Computational notes on nanobody variants against a Halobacteria GNAT acetyltransferase

A tryptophan on a helix is the most distinctive residue of this site, and it sits in a neighborhood rich in arginines. The target is an acetyltransferase (GNAT) family protein from Halobacteria, and the sequence used may be one domain of it. The binder is a nanobody. Every structure and every change in binding described here is the output of a computational model judging predicted interfaces; nothing has been measured.

Target sequence: MDIEVRPAASPTEFRAALVVNRAAWRDAYAGILPDERLDAMTIPDGVELQERYDRATADGRSLLVAVDREPGAVVGFADALWTDDRKAFCERDDAELRAIYVDPDAQGSGVGTALLEAVIERAPSEFDRLVLETFTENRAARAFYEARGFERVGASAFEVDGKSYPTAVYARSV

Starting nanobody sequence: DVQLVESGGGLVQPGGSLRLSCAASESINDNYAMAWYRQGPGEQRELVAVIIGYELTSYADSVKGRFTISRDNAKNMVYLLMSNLRPEDTAVYYCNRDGGTPWGQGTQVTVSS

Here is the predicted structure of the unmutated complex.
Amino acid sequence: MDIEVRPAASPTEFRAALVVNRAAWRDAYAGILPDERLDAMTIPDGVELQERYDRATADGRSLLVAVDREPGAVVGFADALWTDDRKAFCERDDAELRAIYVDPDAQGSGVGTALLEAVIERAPSEFDRLVLETFTENRAARAFYEARGFERVGASAFEVDGKSYPTAVYARSV
Amino acid sequence: DVQLVESGGGLVQPGGSLRLSCAASESINDNYAMAWYRQGPGEQRELVAVIIGYELTSYADSVKGRFTISRDNAKNMVYLLMSNLRPEDTAVYYCNRDGGTPWGQGTQVTVSS
Repeated sequence: MDIEVRPAASPTEFRAALVVNRAAWRDAYAGILPDERLDAMTIPDGVELQERYDRATADGRSLLVAVDREPGAVVGFADALWTDDRKAFCERDDAELRAIYVDPDAQGSGVGTALLEAVIERAPSEFDRLVLETFTENRAARAFYEARGFERVGASAFEVDGKSYPTAVYARSV
Repeated sequence: DVQLVESGGGLVQPGGSLRLSCAASESINDNYAMAWYRQGPGEQRELVAVIIGYELTSYADSVKGRFTISRDNAKNMVYLLMSNLRPEDTAVYYCNRDGGTPWGQGTQVTVSS
């Protein structure tokens, strides 16, 4: 697979990243999160898509896409940020990895590693750590981060449908 | 608990549009699924739209294609853009952490010809 990792260039590429996001969520979180919520997900269009793209590419954010050059398709994305709306487990000198997802059909091809490396390379040098959370039941994600130098540093929770699902907080020096 | 204040309702003709806003008193973020509910006269409160995780959304069948939920975590805001409104959309609309917080006063939407 011939992958290019770069900033998203258009709302069209951002929409493709959200399609990957939906597919990855349905695949990874079946049996963890409520099936009804996973099954009913939709993707925005039009003005709403443009507004979300503008926020995702605003100052203090890094929205990267992984593009398979041969078809020209987005097969993965990452969103990292260092703005004031970072999650409560973040410290002042932390960059947050808000999302990193690979199309289920492209997994095992090094796309996730390439995205993570690009996030780290592009993070401003004043930040000391890259911090994220993942569901404690998502053993594949936890193994991925641990293999790449992340250590568990805390716990948090994700709330949906009136229920709380535990997450593990991971950090790595950068 | 976070306080959620709904606004932006009003009287509108069929086919019209409104944008509802929900202001949170504390930081909200992607760890909280946020939802809009509505309650028509003599009816039970029903789920209209949910936004969960990174930009993923779901909708009641009755509003798919017409309503759009979004959030701006930097501003502690959740929105519901309603288009092509119908008389059956008349209700008090409530914002909530997907059923997990006390209900606010809501905002009235009235669709009348």

Residues are numbered sequentially along each chain, not by an antibody scheme. The tryptophan is target Trp25. In the starting model, the second CDR loop of the binder covers the helices around it. Binder Tyr54 reaches target Leu18, Phe77 and Asp79, and binder Glu55 pairs with target Arg52. The first CDR loop runs along target Glu159, and in the third, binder Asp98 pairs with target Arg37.

1. The first variant carries the substitution isoleucine 51 to glutamate, in the second CDR loop. The isoleucine makes only slight contact with target Arg52. The substitution is computed to be favorable, and glutamate 51 is carried forward. The new side chain forms a salt bridge with Arg52, although nearby Tyr54 loses its contacts with target Phe14 and Asn21. Opposite charge probably suits this arginine better than a greasy side chain does.

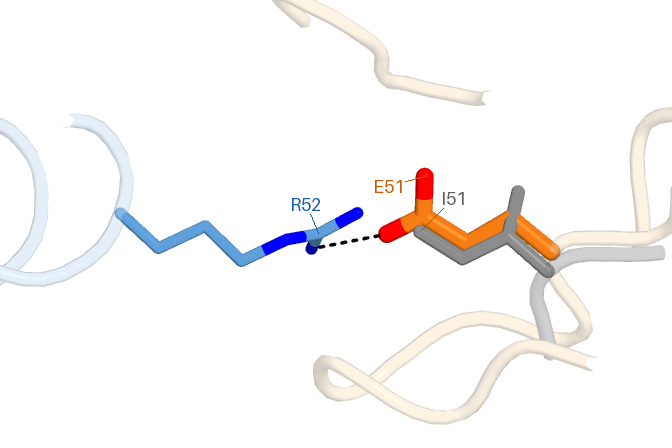
Isoleucine 51 to glutamate beside target Arg52, with the old side chain in gray, the new one in orange and the target residue in blue. Dashes in these pictures mark polar contacts in a single prediction; the text goes by what most predictions agree on, which may be fewer bonds.

2. Next comes leucine 56 to phenylalanine, in the same loop. The leucine rests against target Arg22, Trp25 and Met41. This variant underperforms in silico by a wide margin, and leucine 56 stays. Phenylalanine keeps Trp25 and Met41 and gains Asn21, but the backbone hydrogen bonds from binder Asn31 and Ala33 to target Glu159 disappear. The larger ring may fit only at the expense of contacts elsewhere.

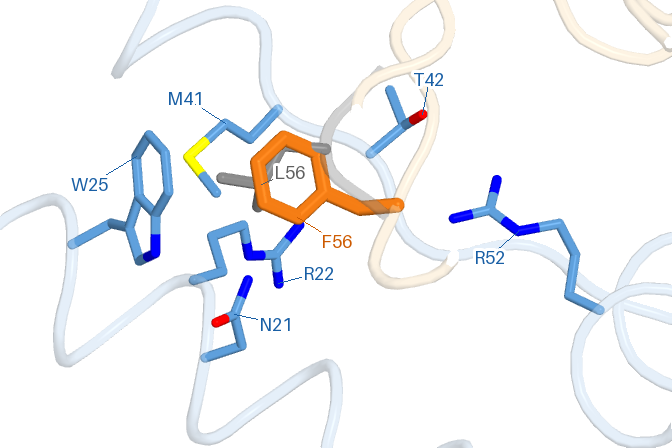
Leucine 56 to phenylalanine, shown with target Asn21, Arg22, Trp25, Met41, Thr42 and Arg52.

3. Asparagine 29 to glycine moves attention to the first CDR loop, where the asparagine lies against target Lys87. The predicted effect is negative, and the best design so far is unchanged. Glycine makes no lasting contact with the target, as might be expected once the side chain that met Lys87 is gone.

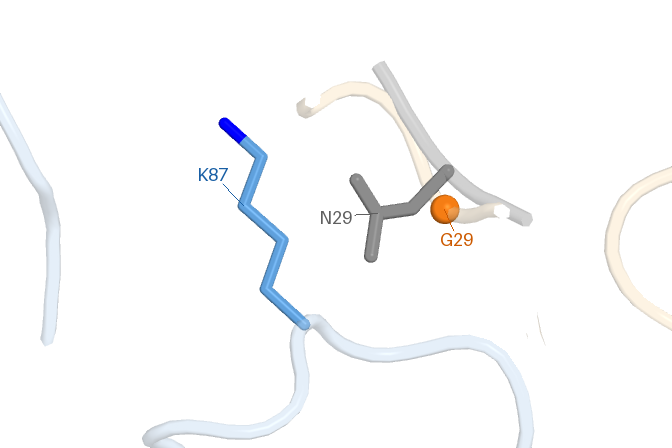
Asparagine 29 to glycine, with target Lys87.

4. Glutamate 51 to leucine returns to the position that forms the salt bridge with target Arg52. The modelled interaction gets much weaker, so glutamate stays. Leucine only grazes Arg52. Some contacts appear elsewhere, among them one between binder Tyr54 and target Phe14, but they do not make up the difference. As with isoleucine at this position, the likely shortfall is the missing negative charge.

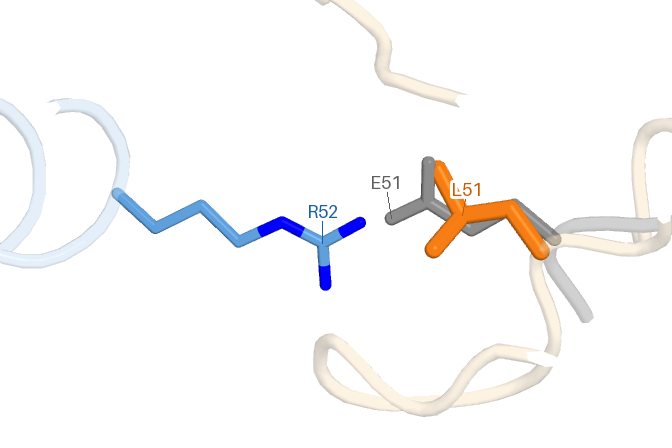
Glutamate 51 to leucine, with target Arg52.

5. Two substitutions come together here: asparagine 31 to lysine and leucine 56 to isoleucine. Asparagine 31 touches target Lys87, hydrogen-bonds to Glu133 and to the backbone of Ala157, and pairs backbone to backbone with Glu159. Leucine 56 touches Arg22, Trp25 and Met41. The pair is inferior by the score and is not kept. Lysine 31 merely skims Phe158 and Glu159, while isoleucine 56 retains only Met41. Lost hydrogen bonds and lost nonpolar contact could both contribute, and this variant cannot separate them.

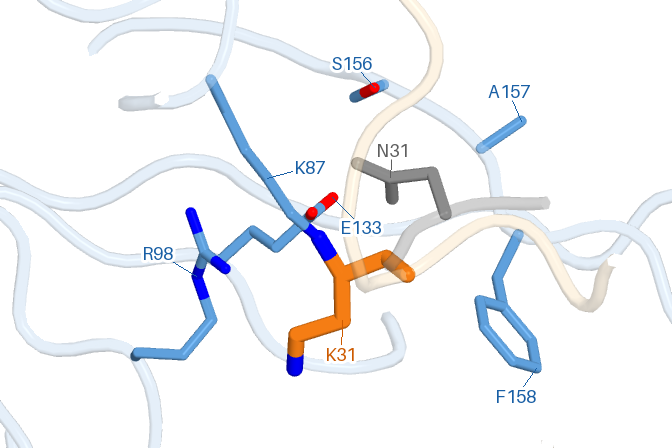
Asparagine 31 to lysine, with target Lys87, Arg98, Glu133, Ser156, Ala157 and Phe158.

6. Asparagine 31 to leucine tests the same position alone, against the same set of asparagine contacts. The predicted effect is close to neutral, and asparagine is retained. This is surprising, because leucine has little more than a passing contact with Lys87 and the hydrogen bonds of asparagine are gone. Binder Asp30 also gives up its salt bridge with target Arg98, though it gains a hydrogen bond to the backbone of Ala88. The contacts do not clearly explain why the score holds.

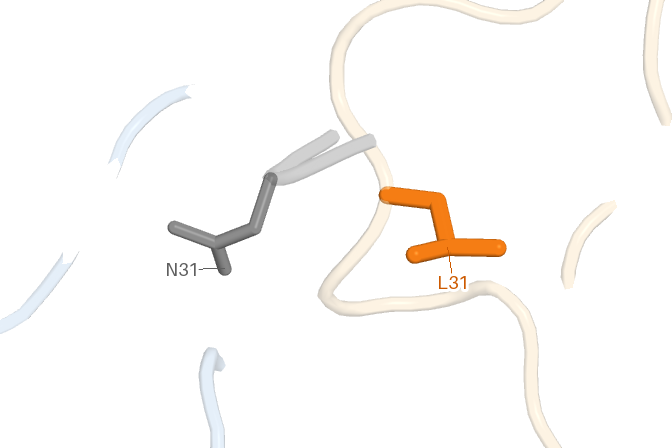
Asparagine 31 to leucine, with the old binder laid onto the new pose and no target residue close enough to be drawn.

7. This variant combines asparagine 29 to tyrosine with leucine 56 to methionine. The old residues touch target Lys87 in the first case, and Arg22, Trp25 and Met41 in the second. Together the substitutions outperform the best design so far in silico, and both are carried forward. Tyrosine 29 spreads over Arg86, Lys87 and Ala88. Methionine 56 gives up Trp25 but gains Leu18, keeping Arg22 and Met41. A broader side chain at 29 and a flexible nonpolar one at 56 are plausible reasons, but the gain cannot be assigned to either alone.

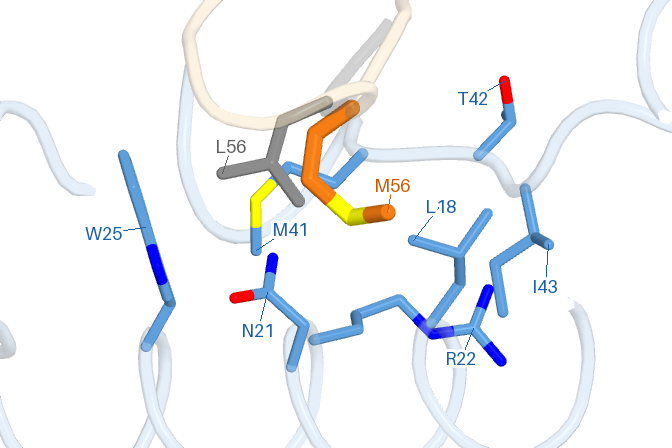
Leucine 56 to methionine, with target Leu18, Asn21, Arg22, Trp25, Met41, Thr42 and Ile43.

8. Asparagine 31 to leucine is now repeated in the new background. Here the asparagine touches target Lys87 and Phe158, hydrogen-bonds to Ser156 and the backbone of Ala157, and pairs through its backbone with Glu159. This time the substitution is computed to be strongly unfavorable, and asparagine stays. Leucine finds no stable contact with the target, and the salt bridge between binder Asp30 and target Arg98 is lost again. Leucine cannot replace the side-chain hydrogen bonds, but the earlier neutral result suggests that their worth depends on the surrounding loops.

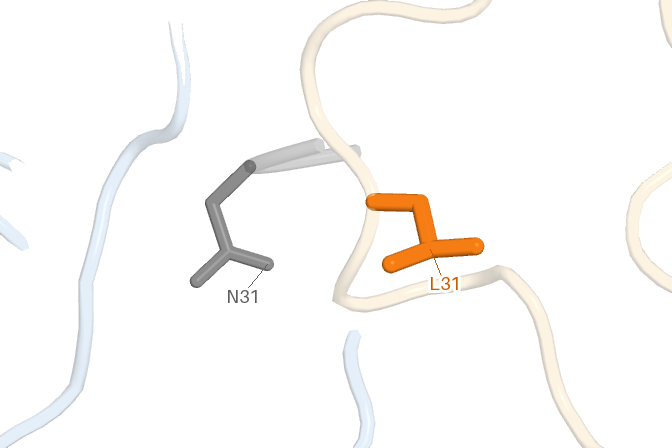
Asparagine 31 to leucine in the new background, with the old binder laid onto the new pose and no target residue close enough to be drawn.

9. Glycine 53 to aspartate alters a second-loop residue that only brushes target Trp25 and Phe158. The variant is inferior by a large margin, and glycine remains. Aspartate does make fuller contact with both aromatics and forms a salt bridge with Lys87, yet Tyr29 loses Arg86, Lys87 and Ala88 altogether. The new charge pair may come at the price of that tyrosine's place.

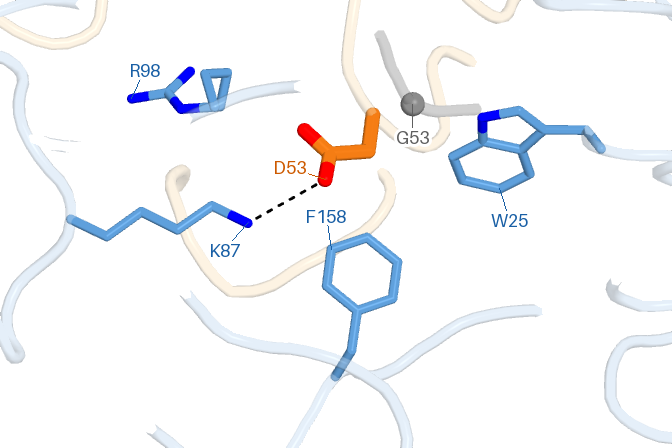
Glycine 53 to aspartate, with target Trp25, Lys87, Arg98 and Phe158.

10. Tyrosine 29 to threonine is joined by serine 58 to tyrosine. Tyrosine 29 covers target Arg86, Lys87 and Ala88, and serine 58 touches Ala40. The modelled interaction becomes far weaker, and neither substitution is kept. Threonine 29 has only a faint contact with Lys87, while tyrosine 58 still touches Ala40. Threonine's smaller size may account for part of the loss, but the share due to position 58 is unknown.

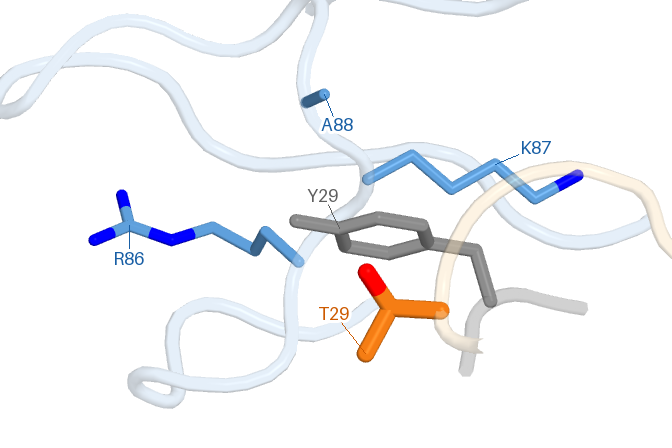
Tyrosine 29 to threonine, with target Arg86, Lys87 and Ala88.

11. Tyrosine 54 to tryptophan and glutamate 55 to arginine are made together. Tyrosine 54 lies among target Leu18, Asn21, Phe77, Arg98 and Ala99 and hydrogen-bonds to Asp79; glutamate 55 touches Phe14 and Leu18 and forms salt bridges with Arg52 and Arg98. The predicted effect is heavily negative, and both original residues stay. Tryptophan keeps the bond to Asp79 and adds contacts with Phe14, Ala17 and Leu63. Arginine 55 loses both salt bridges and lies near Arg61, so charge repulsion is a reasonable suspicion, though the two substitutions were not tested apart.

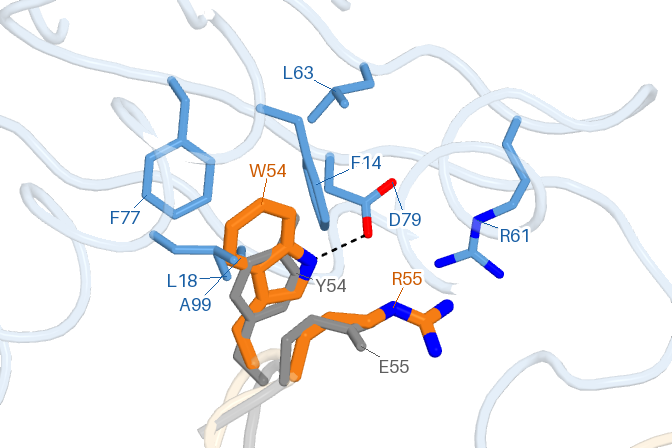
Tyrosine 54 to tryptophan and glutamate 55 to arginine, with target Phe14, Leu18, Arg61, Leu63, Phe77, Asp79 and Ala99.

12. Tyrosine 59 to lysine lies at the end of the second loop, where the tyrosine has marginal contact with target Thr42 and Glu48. This variant underperforms in silico, and tyrosine is kept. Lysine gains a salt bridge with Glu48, while Glu55 loses its contact with Phe14. The contact changes are small and do not readily explain the result.

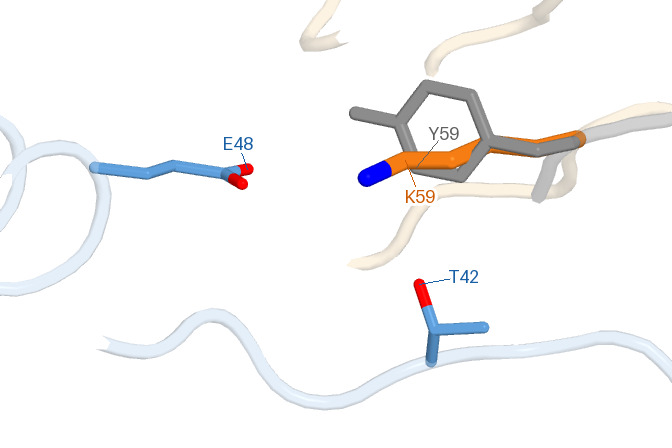
Tyrosine 59 to lysine, with target Thr42 and Glu48.

13. Glycine 53 to methionine revisits the glycine that skims target Trp25 and Phe158. The substitution is computed to be unfavorable and is dropped. Methionine reaches Trp25, Phe135 and Phe158, but Asn31 loses its contacts with Lys87 and Phe158, and Glu55 loses Phe14. The added bulk may disturb its neighbors more than it helps.

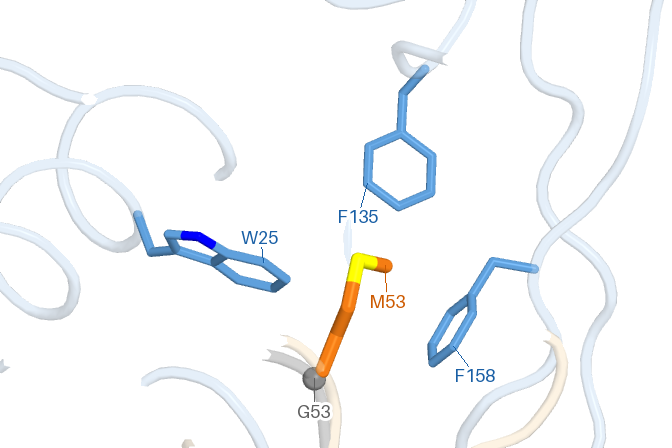
Glycine 53 to methionine, with target Trp25, Phe135 and Phe158.

14. Methionine 56 to glutamine replaces a side chain that touches target Leu18, Arg22 and Met41. The variant is much inferior by the score, and methionine stays. Glutamine keeps Met41 and hydrogen-bonds to the backbone of Leu18, but Glu55 loses its salt bridge with Arg98. A polar side chain is probably a poorer match for this largely nonpolar spot.

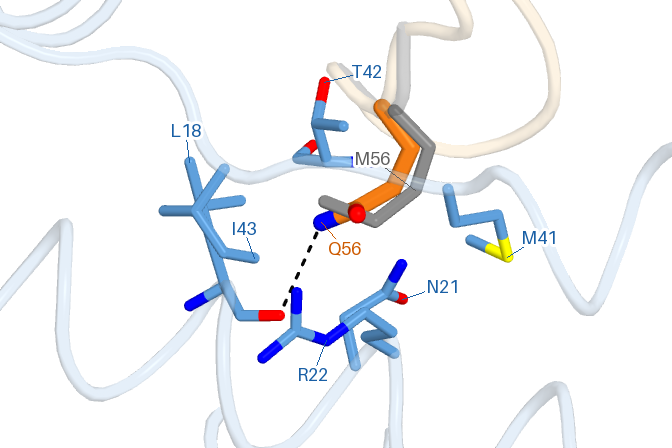
Methionine 56 to glutamine, with target Leu18, Asn21, Arg22, Met41, Thr42 and Ile43.

15. Glycine 53 to isoleucine places a branched side chain where glycine only grazes target Trp25 and Phe158. The predicted effect is strongly negative, so glycine is retained. Isoleucine contacts both aromatics, while Asn31 loses Phe158, Tyr54 loses Asn21 and Met56 loses Leu18. Once more, bulk at this position may cost more nearby than it earns.

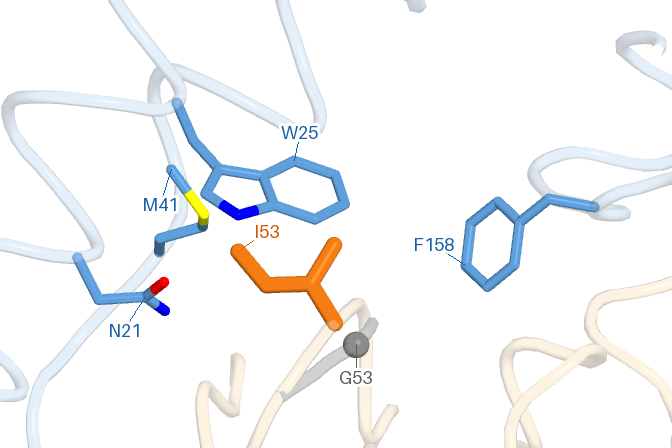
Glycine 53 to isoleucine, with target Asn21, Trp25, Met41 and Phe158.

The overall best is the design from the seventh variant, which differs from the start by tyrosine 29, glutamate 51 and methionine 56. It is computed to be far superior to the starting nanobody, and its predicted interface is confident.

Final nanobody sequence: DVQLVESGGGLVQPGGSLRLSCAASESIYDNYAMAWYRQGPGEQRELVAVEIGYEMTSYADSVKGRFTISRDNAKNMVYLLMSNLRPEDTAVYYCNRDGGTPWGQGTQVTVSS

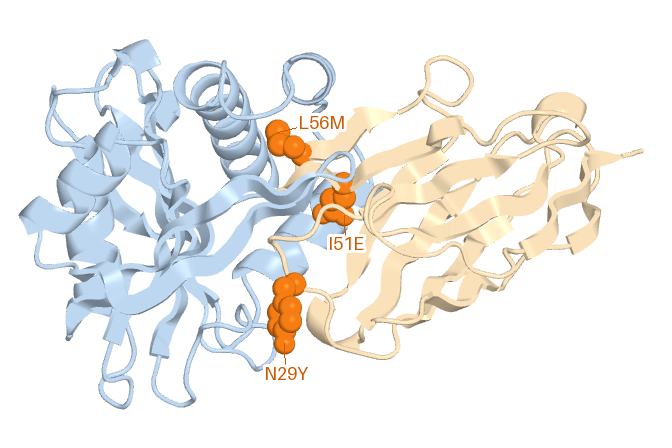
The whole final complex, with the target in pale blue, the binder in pale orange and the side chains that differ from the start as orange spheres.

What this target wants from a binder, as far as the predictions go, is negative charge facing its arginines and well-fitted contact around its helices. At position 51, the predictions favor glutamate, opposite Arg52, over isoleucine or leucine. At 56 they favor a flexible nonpolar side chain: phenylalanine and glutamine both score much worse, while the cases for methionine and against isoleucine rest on paired substitutions. At 29, a side chain that covers Lys87 and its neighbors seems useful. Glycine loses ground there, but the evidence for tyrosine and against threonine also comes from pairs.

Asparagine 31 is the safer choice for hydrogen bonding near Ala157, although leucine was neutral in one background. Glycine 53 is best left alone, since aspartate, methionine and isoleucine all gained contacts and still scored worse. Tyrosine 59 is preferred to lysine. Tyrosine 54 and glutamate 55 look well matched to Asp79 and to the arginines, but they were changed only together. Asp30, Arg97 and Asp98 form salt bridges in the final model and were never varied, so their importance is inferred from contacts alone.

The main things to avoid are positive charge at 55, with the doubt that pairing leaves, and extra bulk at 53. A new contact is not a gain in itself: several variants added one and were still predicted to bind less well.